# Designing a minibinder against the bacterial addiction module toxin RelE

Target sequence: MYKLLISDRARKELKKISRLHQEAIITALVEIKSDPLSGKPLKRELTGRISYRVGVYRIIYKINKLDKTIQIMTAGHRSIVYN

Starting binder sequence: QSAFLSAREYAELIAEAIKEIYREGRGAEAEELAEEVLEELEEMESPSKKYIDKIILYIQIMLGDLFEQ

Here is the predicted structure of the unmutated complex.
Amino acid sequence: MYKLLISDRARKELKKISRLHQEAIITALVEIKSDPLSGKPLKRELTGRISYRVGVYRIIYKINKLDKTIQIMTAGHRSIVYN
Amino acid sequence: QSAFLSAREYAELIAEAIKEIYREGRGAEAEELAEEVLEELEEMESPSKKYIDKIILYIQIMLGDLFEQ
């Protein structure tokens, strides 16, 4: 089973989000932990990262198969997470 | 009315207990306890693993500022 690690950036972003949306994102993080390939692989300069949709929010993460870890890189509004 | 705590509520209780140890000047002890609690939760076998995973995630968010790397 994969261990999920939240980056400092993602943690700070999550703290700013409303309690209700935070709950939805936490639920999505649990789904990612159980099925890491459920997100959409990104292309070009973001190759190697995966995007998971939660309404208007996106969770961007990477999978390390050797360590069995998932690193949550950023979690925020879709207008800012791909920059 | 439900007698069960939500994952967030359980995480708040755990995180607040650890923060209190930290505020008492026992930061190394608080960090060790936080690591032990998270490891025990990760290893816990439970029919409600999604609920446990939510507790883990909330604790990481609530306590992340206490751990310097």
């Amino acid at each position: 089973m994969y261990k999920l690690l939240i980056s400092d950036r993602a943690r700070k972003e999550l703290k700013k989000i409303s309690r209700l949306h935070q709950e939805a994102i936490i639920t999505a993080l649990v789904e990612i932990k159980s099925d890491p390939l459920s997100g959409k692989p990104l292309k070009r300069e973001l190759t190697g990262r995966i995007s998971y949709r939660v309404g208007v929010y996106r969770i961007i993460y990477k999978i390390n198969k050797l360590d069995k870890t998932i690193q949550i890189m950023t979690a925020g509004h879709r207008s800012i997470v791909y920059n | 009315q439900s007698a069960f705590l939500s994952a967030r509520e359980y995480a708040e209780l755990i995180a607040e207990a650890i923060k209190e140890i930290y505020r008492e000047g026992r930061g190394a002890e608080a960090e060790e306890l936080a690591e032990e609690v998270l490891e025990e939760l990760e290893e816990m076998e439970s029919p409600s693993k999604k609920y446990i995973d939510k507790i883990i995630l909330y604790i990481q968010i609530m306590l992340g500022d206490l751990f310097e790397q």

None of these binders was made or tested in a lab, so every structure and binding effect described here is a computed prediction.

## Helix 3 and the surface around RelE I26

What does R8D/K54N/L57V do to the starting design? Binder R8, on helix 1, hydrogen-bonds to RelE Q22 and lies against the similarly charged RelE R19. On binder helix 3, K54 rests on target I26, while L57 nestles against target I6, I26 and L29.

Prediction: Computed binding goes down, and the starting design remains the current lead. The variant has no reliable placement on RelE, so its contacts are unknown. Valine may be too short to reach the hydrophobic patch that leucine covers, though any of the replacements could be responsible.

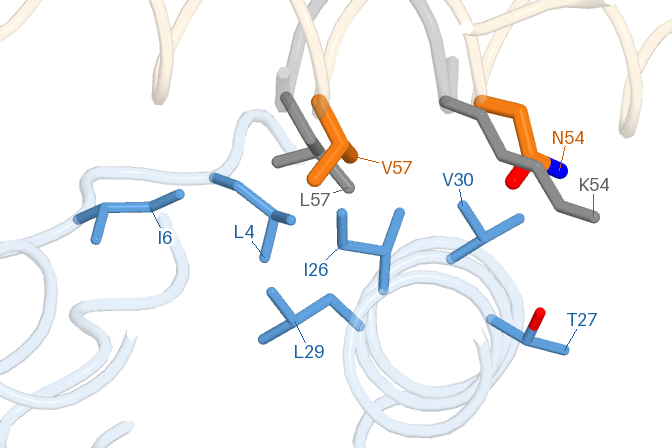
Binder L57V and K54N near RelE I6, I26, L29 and V30, with old side chains in gray, new ones in orange and target residues in blue. Here and below, any dashes link polar atoms that lie close in one sampled model; the text goes by what most predictions agree on, which may be fewer bonds.

How does E12N/K54I/Y58R fare? Binder E12 forms a salt bridge with target R19, and binder K54 and Y58 both lean on target I26.

Prediction: Predicted binding is much weaker, and no convincing complex emerges. Asparagine cannot keep the salt bridge, and arginine puts a charge where an aromatic ring covered a hydrophobic side chain. Both are plausible costs.

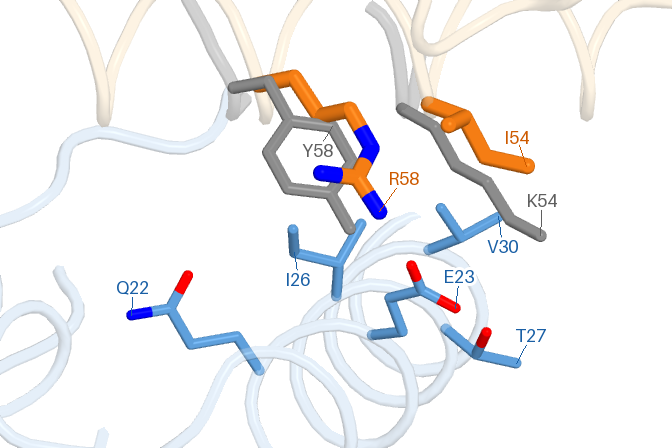
Binder Y58R and K54I beside RelE E23, I26 and T27.

What about K54T/D65Q? Here binder K54, the neighbor of target I26, changes along with binder D65, which makes a salt bridge to target K15.

Prediction: This variant ranks lower, with its position on RelE uncertain. Threonine lacks lysine's long hydrocarbon stem and is less comfortable in a helix, while glutamine removes a charge pairing. Either could matter.

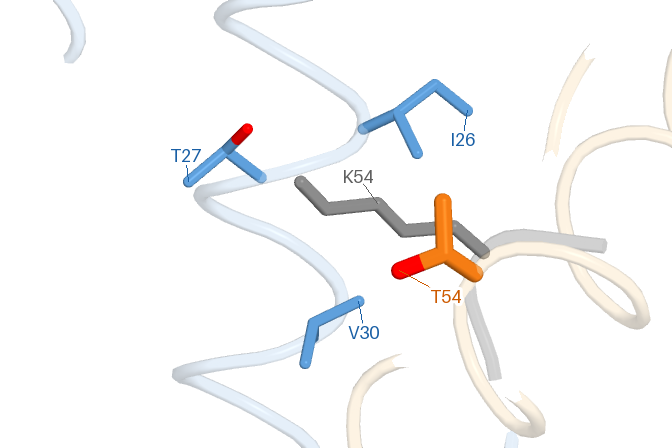
Binder K54T with RelE I26, T27 and V30.

What happens with E42A/K54W/L57W? Binder E42, on helix 2, pairs with the positive charge of target K33. Binder K54 and L57 meet the hydrophobic surface around target I26.

Prediction: The combination is computed to be strongly unfavorable, and the binder finds no well-defined fit. Two tryptophans may be too bulky for this face of the helix, and alanine also gives up a salt bridge.

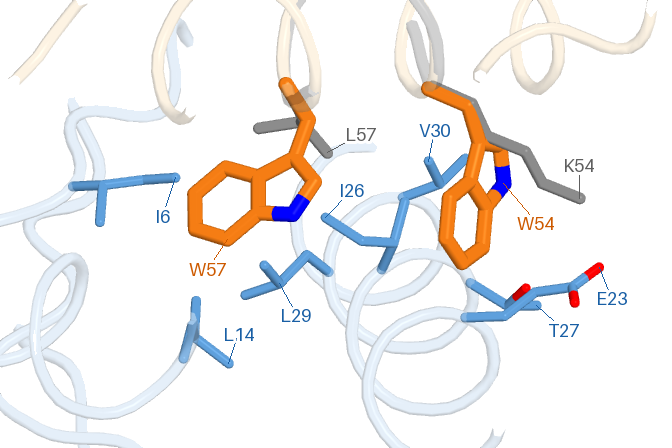
Binder L57W and K54W, overlaid on the starting design's pose, near RelE I6, L14, I26, L29 and V30.

## Contacts near RelE K15, R19 and E23

Does R8K/A28K/D65E change the picture? Binder R8 touches target R19 and Q22, binder D65 pairs with target K15, and A28 on binder helix 2 has no consistent partner on RelE.

Prediction: The set is predicted to diminish binding, so the starting design is still the current lead. The modelled complex is too uncertain to inspect. R8K and D65E both preserve charge, so side-chain shape may matter, or the added lysine at binder position 28 may act indirectly.

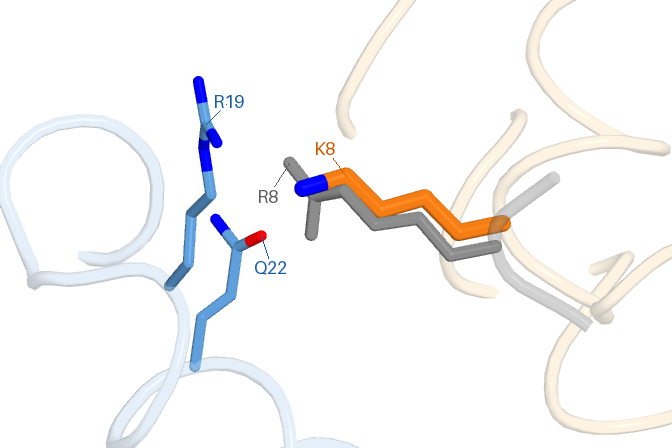
Binder R8K next to RelE R19 and Q22.

Where does Y58F/D65P land? Binder Y58 lies on target I26, and binder D65, late in helix 3, holds the salt bridge to target K15.

Prediction: Computed binding goes up, and this variant becomes the current lead. Binder F58 contacts target E23 as well as I26, and binder P65 rests against target K15. Elsewhere, binder R8 gains a salt bridge to target E23, and binder Q60 gains hydrogen bonds to the backbone of target L4 and I6. Removing the ring's hydroxyl, or reshaping the helix end with proline, may let the binder settle more snugly. Neither replacement can take sole credit.

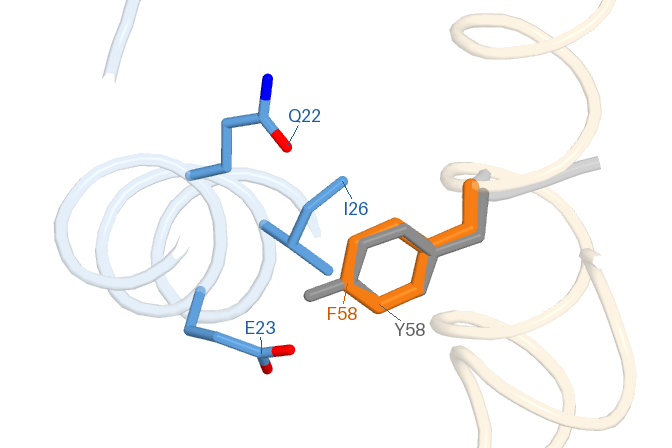
Binder Y58F with RelE Q22, E23 and I26.

What follows from E31K/F58Y? The binder's E31, on helix 2, makes no lasting contact with RelE, while its F58 sits against target E23 and I26.

Prediction: Predicted binding is about the same, and the current lead is kept. Binder K31 also finds no steady partner. Binder Y58 touches only target I26, and the model loses both the salt bridge from binder R8 to target E23 and a contact between binder E42 and target K3. Those contacts appear dispensable in this setting.

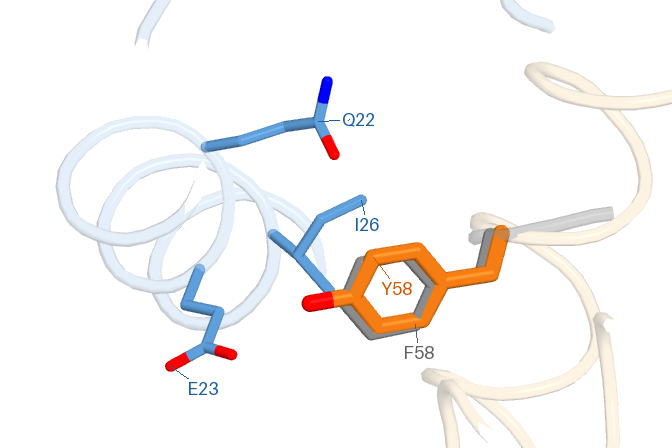
Binder F58Y with RelE Q22, E23 and I26.

## The edge of RelE's first strand

What is the effect of Q60M/P65D? Binder Q60 hydrogen-bonds to the backbone of target L4 and I6, lies against that I6, and uses its own backbone to bond with target R11. Binder P65 contacts target K15.

Prediction: Computed binding holds roughly level, and neither replacement is carried forward. Binder M60 keeps the contact with target I6 without the hydrogen bonds, and binder D65 only grazes target K15. Binder K54 picks up target T27, while binder E42 and I61 lose touch with target K3 and I6, respectively. Methionine's nonpolar packing may offset the missing bonds.

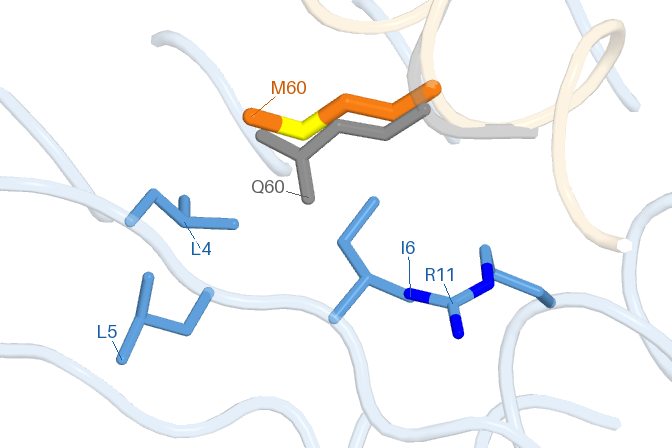
Binder Q60M alongside RelE L4, L5, I6 and R11.

And E42K/Q60S? Binder E42 touches target K3 and forms a salt bridge with target K33, while binder Q60 reaches the target strand at L4 and I6.

Prediction: Predicted binding is weaker, with no dependable binding geometry. Lysine at binder position 42 would face target lysines and probably be repelled. Serine may also be too short either to bond with the strand like glutamine or to cover it like methionine.

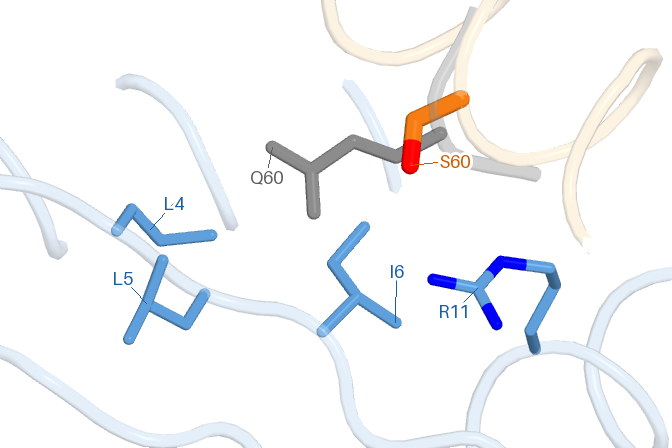
Binder Q60S alongside RelE L4, L5, I6 and R11.

## Along helix 3, from RelE R11 to K33

How does I61L/E68S compare with the current lead? Binder I61 contacts target I6, L14 and I26. Binder E68, in the terminal loop, sits close to another negative charge, target D8.

Prediction: The pair is predicted to boost binding, making this the current lead. Binder L61 lies against target R11 and K15, binder S68 has no persistent contact, and binder K54 now reaches target T27. Leucine may suit the hydrocarbon stems of those basic residues, and it generally favors helices more than isoleucine does. Relief of the repulsion from target D8 is an equally reasonable explanation.

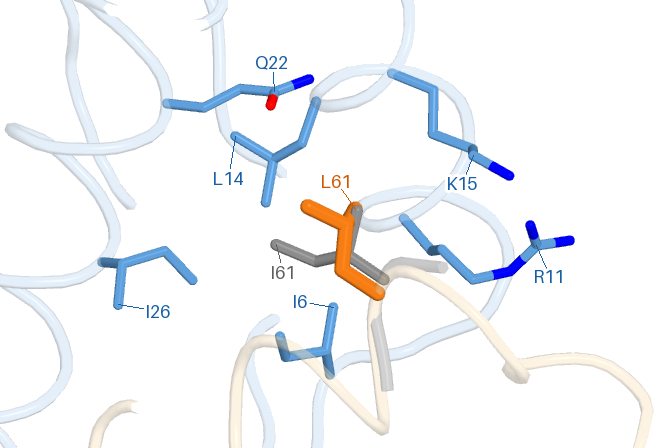
Binder I61L among RelE I6, R11, L14, K15 and I26.

What comes of R8V/I56F/L61A? Binder R8 engages target R19, Q22 and E23, binder I56 just brushes target K33, and binder L61 covers target R11 and K15.

Prediction: Computed binding goes down sharply, leaving no trustworthy arrangement of the two proteins. Valine cannot reproduce arginine's polar interactions, and alanine probably leaves a gap where leucine sat. The role of the added phenylalanine cannot be separated from these.

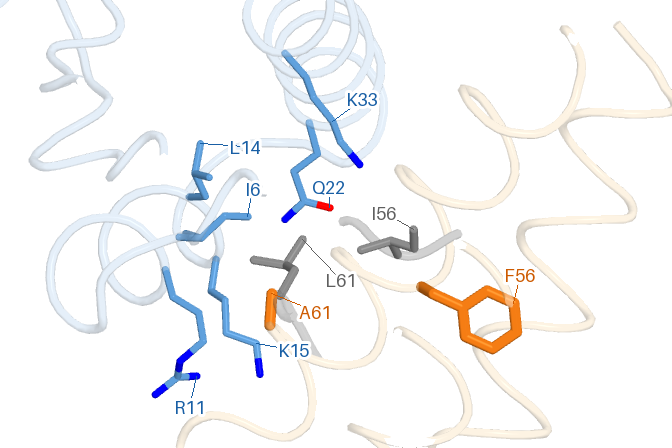
Binder L61A and I56F, overlaid on the earlier design's pose, with RelE R11, L14, K15 and K33.

How does the design respond to E43N/K49R/F67I? Binder E43 on helix 2 and F67 on helix 3 have no regular contact with RelE. Binder K49, early in helix 3, lies near the like charge of target K33.

Prediction: This variant ranks higher and takes over as the current lead. Binder N43 and I67 still lack steady partners, and binder R49 remains close to target K33. The contacts do not explain the gain.

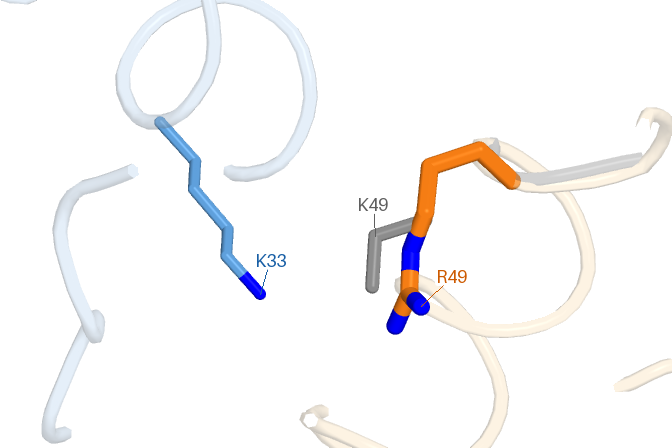
Binder K49R near RelE K33.

What does I55M/M62E bring? Both I55 and M62 belong to binder helix 3, and neither touches RelE consistently.

Prediction: Predicted binding is essentially unchanged, so the current lead stands. Binder M55 makes no steady contact, binder E62 forms a salt bridge with target K15, and binder R8 adds a hydrogen bond to the backbone of target R19. An exposed salt bridge often barely repays the cost of displacing water, which may be the case here.

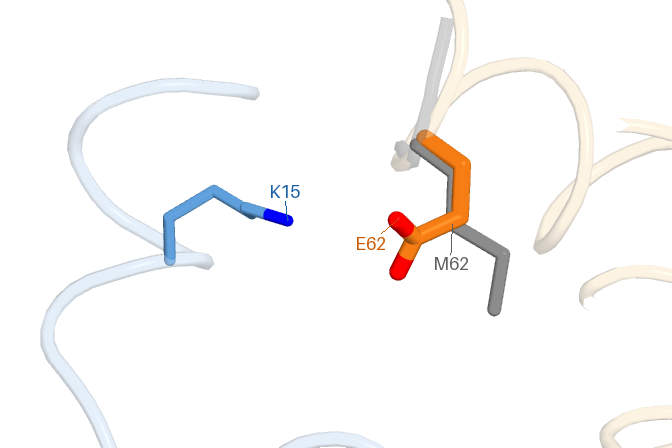
Binder M62E near RelE K15.

## Helices 1 and 3 against RelE R11 through I26

Which way does F58Y/L61I move the design? Binder F58 contacts target E23 and I26, and binder L61 contacts target R11 and K15. Both replacements restore starting residues.

Prediction: The pair is computed to be unfavorable. Binder I61 spreads across target I6, R11, L14, K15 and I26, while binder Y58 keeps only target I26. The salt bridges from binder R8 to target E23 and from binder E12 to target R19 disappear, as does a hydrogen bond from binder K54 to target T27. A small shift in the binder's seating may cost more than isoleucine's broader contact returns.

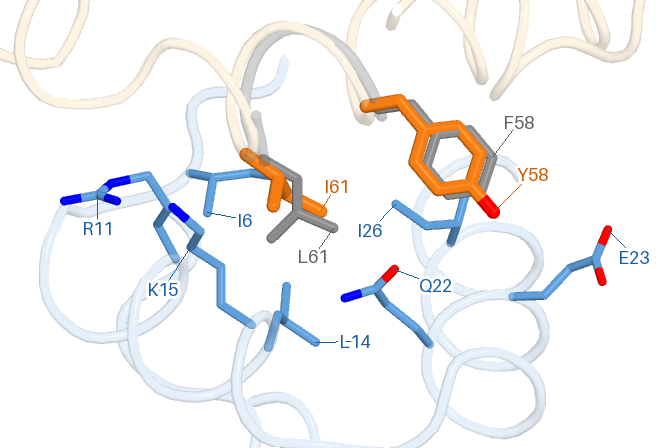
Binder L61I and F58Y with RelE I6, R11, L14, K15, E23 and I26.

What is the result of E12N/D53N/L61F? Binder E12 pairs with target R19. Binder D53 lies against target V30 and K33, forming a salt bridge with the latter, and binder L61 meets target R11 and K15.

Prediction: The variant ranks far lower, and its bound position is unresolved. Swapping the acids for neutral amides removes charge pairings in separate parts of the interface, a likely cost. Phenylalanine may also crowd the space that leucine occupies.

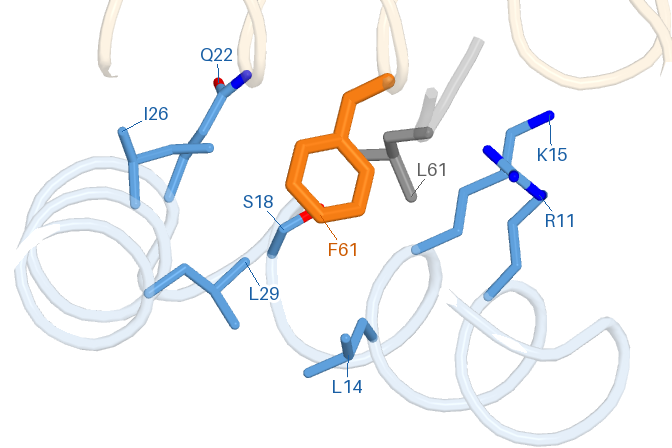
Binder L61F among RelE R11, L14, K15, Q22 and I26.

How does R8P/F58Y turn out? Binder R8 lies along target R19, hydrogen-bonds to target Q22 and forms a salt bridge with target E23. Binder F58 touches target E23 and I26.

Prediction: Computed binding goes down, and the current lead is retained. Binder P8 hardly reaches target R19, and binder Y58 contacts only target I26. Binder E12 loses its salt bridge to target R19, and binder L57 loses contact with target V30. Proline lacks arginine's polar reach and may distort helix 1, though the tyrosine could contribute too.

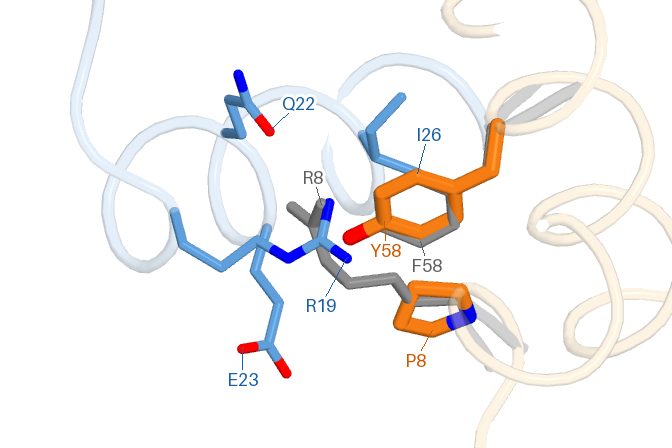
Binder R8P and F58Y with RelE R19, Q22, E23 and I26.

## What RelE wants from a binder

The best design overall is E43N/K49R/Y58F/I61L/D65P/F67I/E68S, whose predicted binding is much stronger than that of the starting design and whose interface is modelled with confidence.

Final binder sequence: QSAFLSAREYAELIAEAIKEIYREGRGAEAEELAEEVLEELENMESPSRKYIDKIILFIQLMLGPLISQ

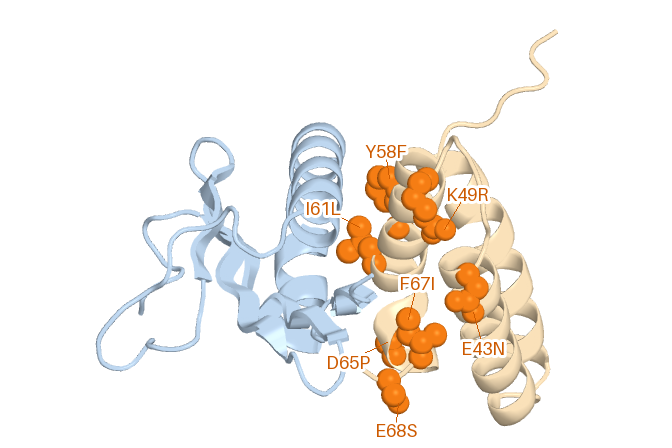
The whole final complex, with RelE in pale blue, the binder in pale orange and side chains that differ from the start as orange spheres.

The predictions favor a helix that presents moderately sized hydrophobic side chains to RelE. Binder L57 covers target L4, I26, L29 and V30, binder F58 meets target E23 and I26, and binder L61 lies on target R11 and K15. The long side chain of binder K54 spans target I26 and T27. At binder position 60, glutamine bonds to the target's strand backbone, although methionine appears tolerated. Proline fits at binder position 65 without seeming essential.

Around this center, the predictions favor complementary charges. Binder R8 pairs with target E23, and binder K50 with target E31. Among the binder's acids, E12 faces target R19, E39 faces target K3, and E42 and D53 face target K33. A neutral residue at binder position 68 may help by avoiding repulsion from target D8.

The predictions argue against variants that shrink or greatly enlarge binder L57 or L61, replace binder R8 or K54, put arginine at binder position 58 or serine at 60, or strip the negative charge from binder E12, E42 or D53. Because every variant combines replacements, these are patterns across designs, and the contribution of any single residue remains an inference.